Recognition of PqqD by a nanobody

An aspartate sits in a short loop between a strand and a helix of PqqD, the bacterial coenzyme PQQ synthesis protein D, offering a partner both its backbone and its carboxylate. A nanobody was designed against this site and altered one change at a time, each trial being compared with the best design so far, the incumbent. None of these binders was made or assayed, and all structures and binding effects are predictions.

Target sequence: MPTSNQEVLSIVFRILEGLEYEVSPEGIVTILEKQEHKVQKFFRRLRFNIPKYKRISLDEYGSYIFLQIDGMKTVKDIGEKLEAKYGDKAQPLYERLLLFLNHIEVNCHYIEKINF

Starting nanobody, numbered sequentially like the target: QVQLVESGGGLVQAGGSLRLSCAASGRTSSIYMMGWFRQAPGKEREFVAAISWSSGRTYYADSVKGRFTISRDNAKNTVYLQMNSLKPEDTAVYYCAANDGFFGIVQDERFYDYWGQGTQVTVSS

The predicted pose of the binder on its target:
């Protein structure tokens, strides 16, 4: 578990295996969350037309960050790319980046840390 | 601090139109995203539409695409929701929401830091 700024910046994430998503021509990521709870699957069979997916759009910055997650780039590497692309518009850069990454890891379960 | 005030709600017949406005005041220079959510009685609040303040990029729930248009007037710090071809199922309290620089998920209520009081839209058949 990271406990310092240096340790946090060295973290590498990967996108969870099996996560489905689309990328628009403009680079906007939409996550396709399956509605696979046992109750939902049961009612889907009975009702025939219950949607299988919930569509979740990331904003422009979140989409760019998500697309940089490749199992090789550290948080620091992603931050440098974000700064190069957006400059001052991304500030305060690492605070926002870390909050976003923590949210999509811990609350959404879209990504996970890679332990080396 | 950002304050959001909605206006333009009311009663309209099915097939009709309404335009909602949301005026932002206070520290508006920090706003990244503004949008609309709605809540019908007995239902969870749901995403309707959002617009990026800097890029102008728009986002819509599938249920409103082609019928609703979100727009902004940066000089007035105001966003608009033009609602056309209204249906009874569009009946809800509509809330304006704003995010002040947090990267995130457009449809997620937790993405938005500031909320208006809501304006009622009622669509009669």
């Amino acid at each position: 578990m990271p406990t310092s700024n240096q340790e946090v910046l060295s973290i590498v994430f990967r996108i969870l295996e099996g996560l489905e998503y689309e990328v628009s021509p403009e680079g906007i990521v939409t996550i396709l969350e399956k509605q696979e709870h046992k109750v939902q699957k049961f009612f889907r069979r009975l009702r025939f037309n219950i949607p299988k997916y919930k569509r979740i759009s990331l904003d422009e910055y979140g989409s760019y960050i998500f697309l940089q997650i490749d199992g090789m780039k550290t948080v620091k590497d992603i931050g440098e790319k974000l700064e190069a692309k957006y400059g001052d518009k991304a500030q305060p850069l690492y605070e926002r980046l870390l909050l976003f990454l923590n949210h999509i890891e811990v609350n959404c379960h879209y990504i996970e840390k890679i332990n080396f | 601090q950002v304050q959001l005030v909605e206006s333009g709600g009311g009663l309209v017949q099915a097939g009709g139109s309404l335009r909602l406005s949301c005026a932002a005041s206070g520290r508006t220079s920090s706003i990244y995203m503004m949008g609309w959510f709605r809540q019908a009685p007995g239902k969870e609040r749901e995403f309707v539409a959002a617009i990026s303040w800097s890029s102008g990029r728009t986002y819509y729930a599938d249920s409103v695409k082609g019928r609703f248009t979100i727009s902004r007037d940066n000089a007035k710090n105001t966003v608009y929701l033009q609602m056309n071809s209204l249906k009874p199922e569009d009946t809800a309290v509509y809330y304006c929401a704003a995010n002040d620089g947090f990267f995130g998920i457009v449809q997620d209520e937790r993405f938005y830091d500031y909320w208006g009081q809501g304006t009622q839209v009622t669509v009669s058949s």

The aspartate is target D59. In the starting model, the nanobody's CDR3 ran past it and along the strand bearing I56 and S57, and reached the helical residues Y61, R96 and F100. CDR2 lay against target E26, I28 and S57.

The first trial made the change F102→I in CDR3, where the phenylalanine only grazed target D59. The calculation had no real preference, and the starting design stayed. Isoleucine packed against target Y61, A90 and R96, but these extra contacts brought no evident gain.

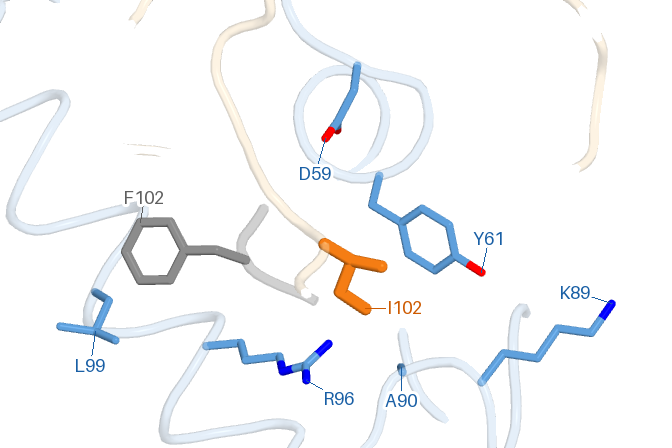
F102→I, with the old side chain in gray, the new one in orange and target residues, including D59, Y61, A90 and R96, in blue. Dashes in these pictures mark polar contacts in a single prediction; the text counts only contacts that most of the models share.

V106→K replaced a CDR3 valine that paired its backbone with target S57 and packed on S57 and D59. The variant was expected to be a weaker binder. It could not be placed reliably on the target. Valine favors an extended backbone, which lysine may have supported less well.

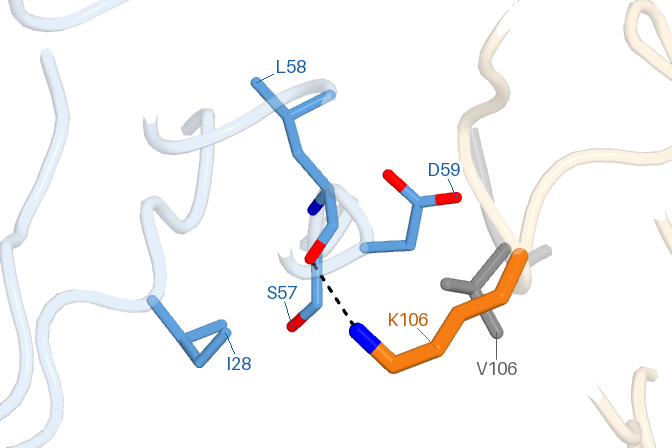
V106→K beside target S57, L58 and D59.

The neighboring isoleucine, changed in I105→W, rested on target I56 and L58. The calculation disfavored the tryptophan. No dependable model of the complex emerged, though an indole may simply be too large for this hydrophobic patch.

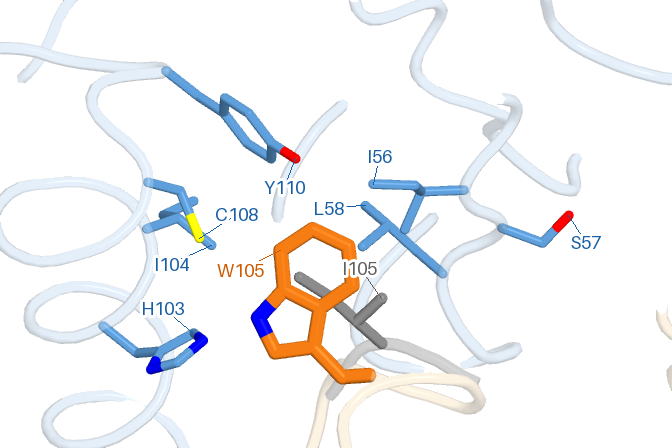
I105→W near target I56, L58 and Y110.

In CDR2, Y59→Q removed a ring that packed on target S57. This was expected to hurt badly. The binding geometry became uncertain, perhaps because a flexible amide could not replace a broad, flat surface.

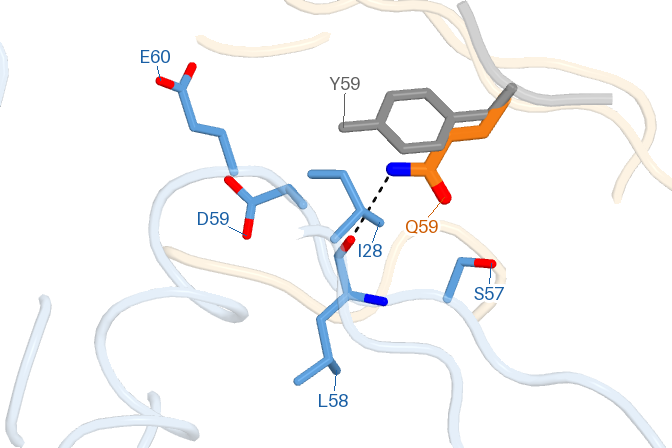
Y59→Q near target I28 and S57.

Y59→L put a hydrophobic side chain in place of the same ring over target S57. It was disfavored by the calculation, and again no arrangement could be trusted. Together, the two trials suggested that tyrosine offered something, possibly shape or reach, that neither an amide nor an aliphatic group supplied.

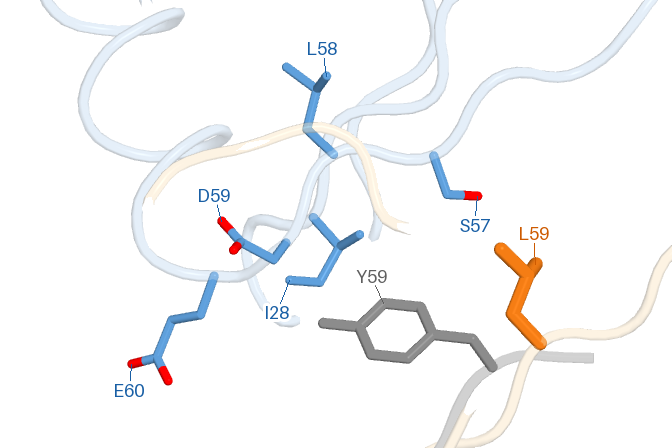
Y59→L near target I28 and S57.

Q107→Y altered a CDR3 glutamine that lay on target I56 and S57 and hydrogen-bonded to the S57 backbone. A much weaker binder was expected. The complex was left unresolved, but a rigid ring would be unlikely to reproduce the amide's bond to the strand.

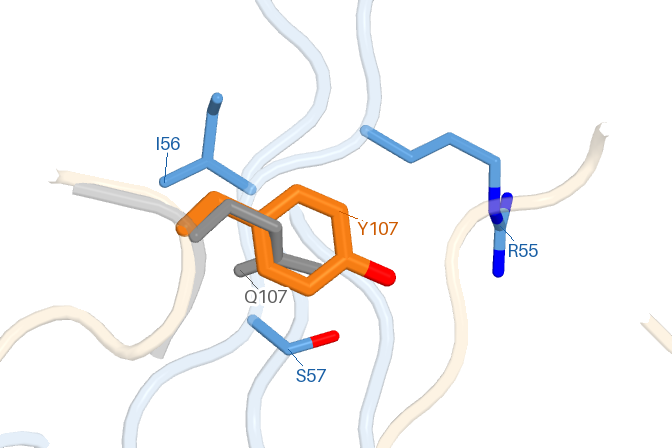
Q107→Y beside target R55, I56 and S57.

G104→W added a side chain where the CDR3 backbone made two kinds of hydrogen bond with target D59, one of them backbone to backbone. The change was expected to hurt. No credible placement was found, and so close an approach plausibly left little room for tryptophan.

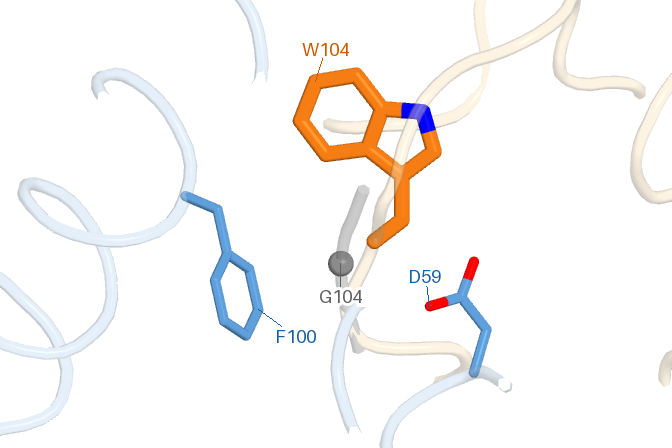
G104→W near target D59 and F100.

V106→S returned to the valine lying against target S57 and D59, this time with a small polar residue. The calculation disfavored it, and the variant had no well-defined position on the target. Serine and lysine both lack valine's compact, β-branched shape, which probably suited the strand pairing.

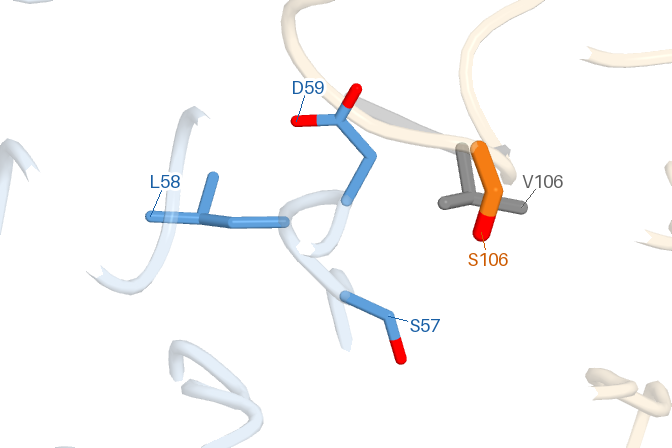
V106→S, laid onto the earlier design's pose, beside target S57, L58 and D59.

D108→E lengthened a CDR3 acid that was hydrogen-bonded to target H103. The variant was expected to be a stronger binder and became the incumbent. Glutamate kept the bond, and the nanobody's R110 now packed on the histidine too. The extra methylene may have let both residues approach it comfortably.

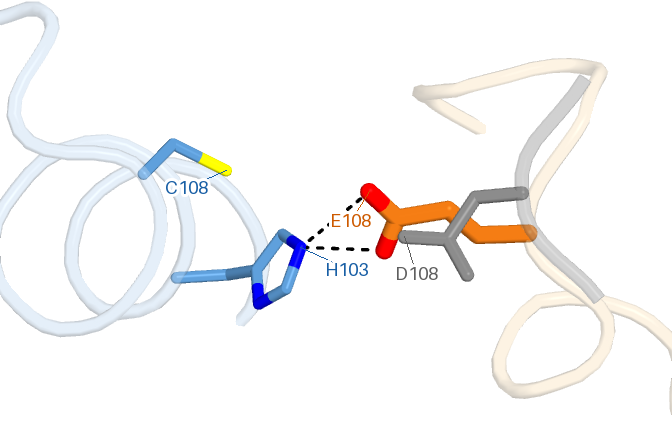
D108→E near target H103 and C108.

F103→Y added a hydroxyl to a CDR3 ring that had started among the target's helices but, in the incumbent's model, packed only on D59. The calculation strongly favored it, and it was carried forward. Tyrosine packed on target D59, Y61, I65, R96 and F100, and the nanobody's F111 regained contact with D59. Lost were the salt bridge from nanobody R57 to target E26, a backbone bond from nanobody D100 to target R96, and the packing of I105 on target L58. Better seating of the ring probably outweighed these losses, although no hydrogen bond from the hydroxyl appeared to explain it.

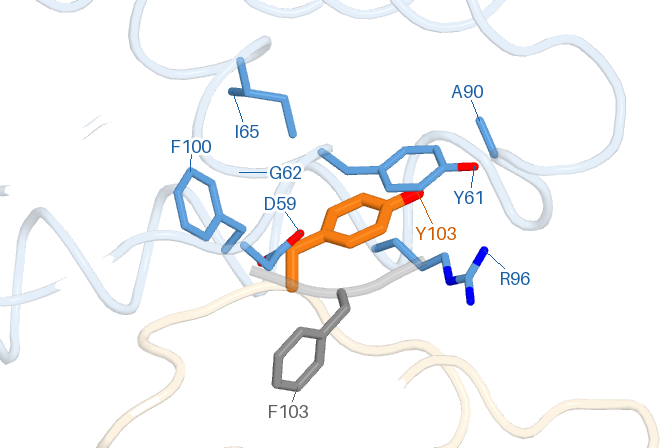
F103→Y among target D59, Y61, I65, R96 and F100.

G104→L again replaced the glycine whose backbone held target D59. It was expected to hurt severely. Leucine preserved those bonds and packed on D59, but nanobody G101 lost its backbone bond to target R96, and Y103 traded packing on D59 for a backbone bond. The nanobody's K65 also came near the like-charged target R55. The side chain seemed to fit only by shifting its surroundings.

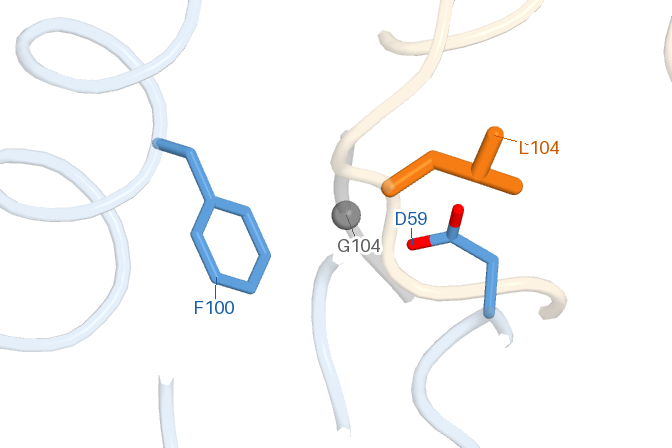
G104→L near target D59 and F100.

E108→Y exchanged the glutamate bonded to target H103 for an aromatic residue. This variant was expected to be a far weaker binder. Tyrosine packed on the histidine without a hydrogen bond, and nanobody Q107 lost packing and a bond at target S57 while gaining contact with I56. A restored salt bridge from R57 to target E26 did not compensate. The histidine apparently preferred a carboxylate partner.

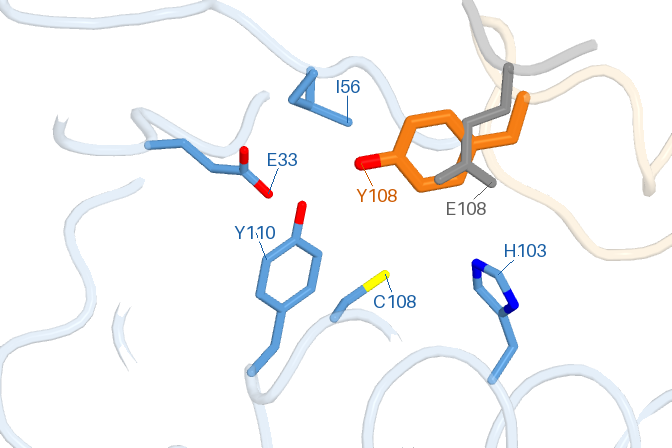
E108→Y near target I56, H103 and Y110.

S55→T added a methyl group to a CDR2 serine at the fringe of target E60. The change was expected neither to help nor to hurt appreciably, and was not kept. Threonine remained just as peripheral, which probably explains the indifference, although nanobody Y103 lost its packing on target D59.

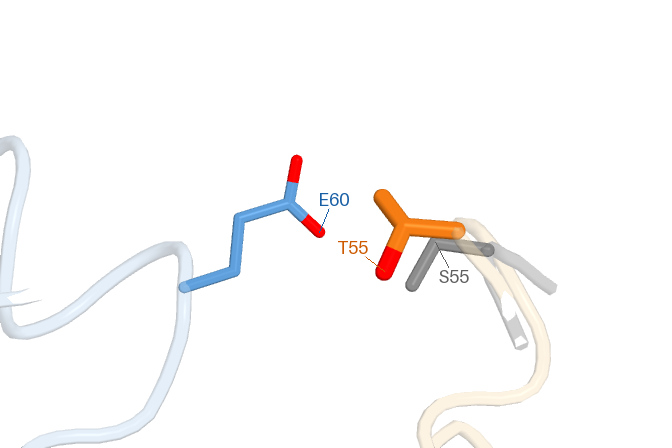
S55→T near target E60.

Y103→H shrank the ring that contacted target D59, Y61, I65, R96 and F100. The calculation disfavored it heavily. Histidine retained Y61, I65 and R96 but lost D59 and F100, while nanobody I105 recovered target L58. A smaller, more polar ring presumably filled this largely hydrophobic pocket poorly.

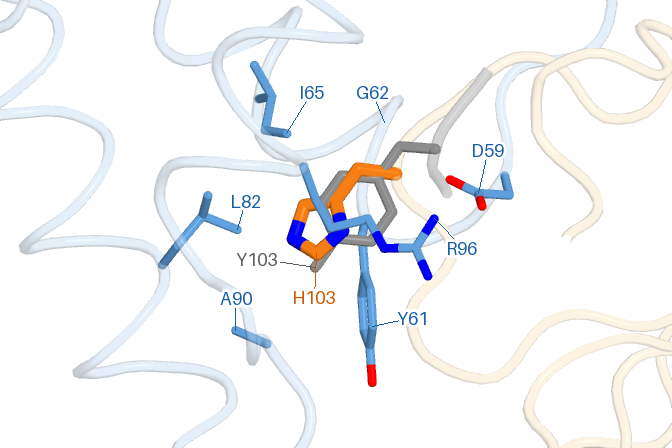
Y103→H among target D59, Y61, I65 and R96.

G104→S placed only a small side chain on the backbone bonded to target D59. The variant was expected to be a much weaker binder. Serine kept the backbone bonds and added its own to D59, and new packing appeared at target I56 and H103. However, nanobody Y32 lost its bond to D59, Y103 its packing there, and G101 its bond to target R96. With tryptophan, leucine and serine all disfavored, the loop probably needed glycine's small size or backbone freedom.

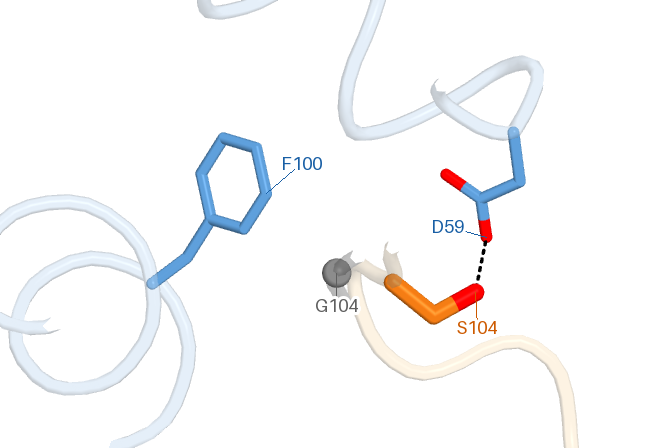
G104→S near target D59 and F100.

R57→A truncated a CDR2 arginine that lay across target E26 and I28. Predicted binding was essentially unchanged, and the incumbent stood. Alanine made no lasting contact, but nanobody Y59 reached target I28 and Y32 bonded to the backbone of target Y61, while Y103 lost its packing on D59. The arginine appeared dispensable, perhaps because other residues compensated.

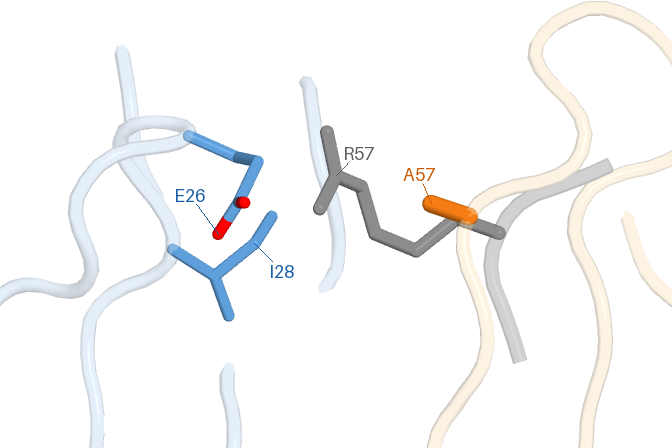
R57→A near target E26 and I28.

F102→S removed a CDR3 ring that by then rested on target L99. The change was expected to help, and the variant became the incumbent. Serine had no persistent contact with the target, while nanobody Y32 gained a bond to the backbone of target Y61. Since isoleucine had been neutral in the starting design, hydrophobic bulk here seemed to contribute little, and shedding it may have let the loops settle.

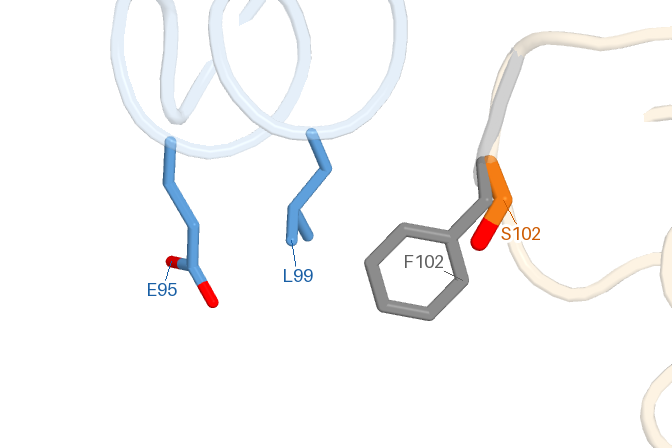
F102→S near target E95 and L99.

Q107→G deleted the side chain that packed on target I56 and S57 and now hydrogen-bonded to both the backbone and side chain of S57. The calculation disfavored it. Glycine kept no steady contact, and this result, like that for tyrosine, pointed to the value of an amide able to reach the strand.

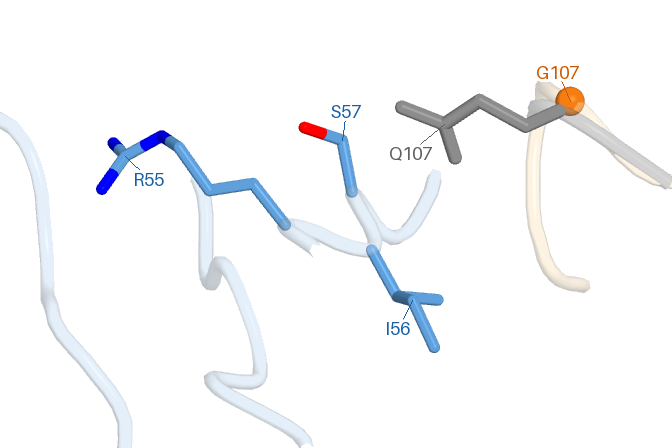
Q107→G beside target R55, I56 and S57.

The best design overall carried F102→S/F103→Y/D108→E. It was expected to be a far stronger binder than the starting nanobody, and its interface was modelled with confidence.

Final sequence: QVQLVESGGGLVQAGGSLRLSCAASGRTSSIYMMGWFRQAPGKEREFVAAISWSSGRTYYADSVKGRFTISRDNAKNTVYLQMNSLKPEDTAVYYCAANDGSYGIVQEERFYDYWGQGTQVTVSS

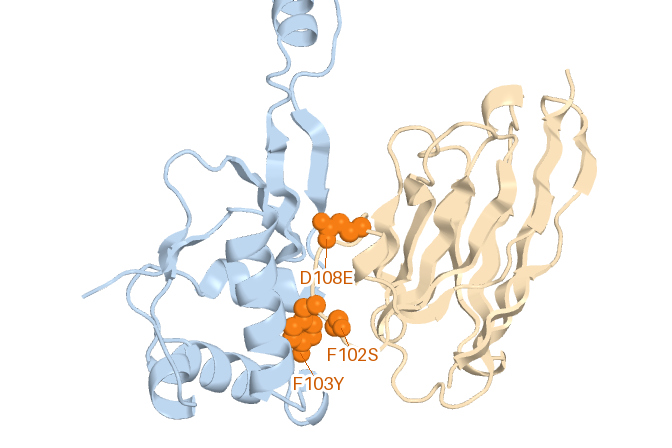
The final complex, with the target in pale blue, the nanobody in pale orange and the side chains that differ from the start as orange spheres.

The predictions favored a binder whose CDR3 follows the target backbone from S57 to D59, with glycine at binder position 104, a compact isoleucine at 105, valine at 106 and glutamine at 107. They favored tyrosine at binder position 103 for the pocket of target Y61, I65, R96 and F100, glutamate at 108 for target H103, and tyrosine at 59 over target S57. The nanobody's Y32 also bonded to target D59 and the adjoining backbone, but was never varied. Binder position 102 did best with a small polar residue, while 55 and 57 tolerated the changes tried. The calculation argued against any side chain tried at 104, bulky rings at 105, 107 or 108, lysine or serine at 106, a smaller ring at 103, and removal of the tyrosine at 59 or the glutamine at 107.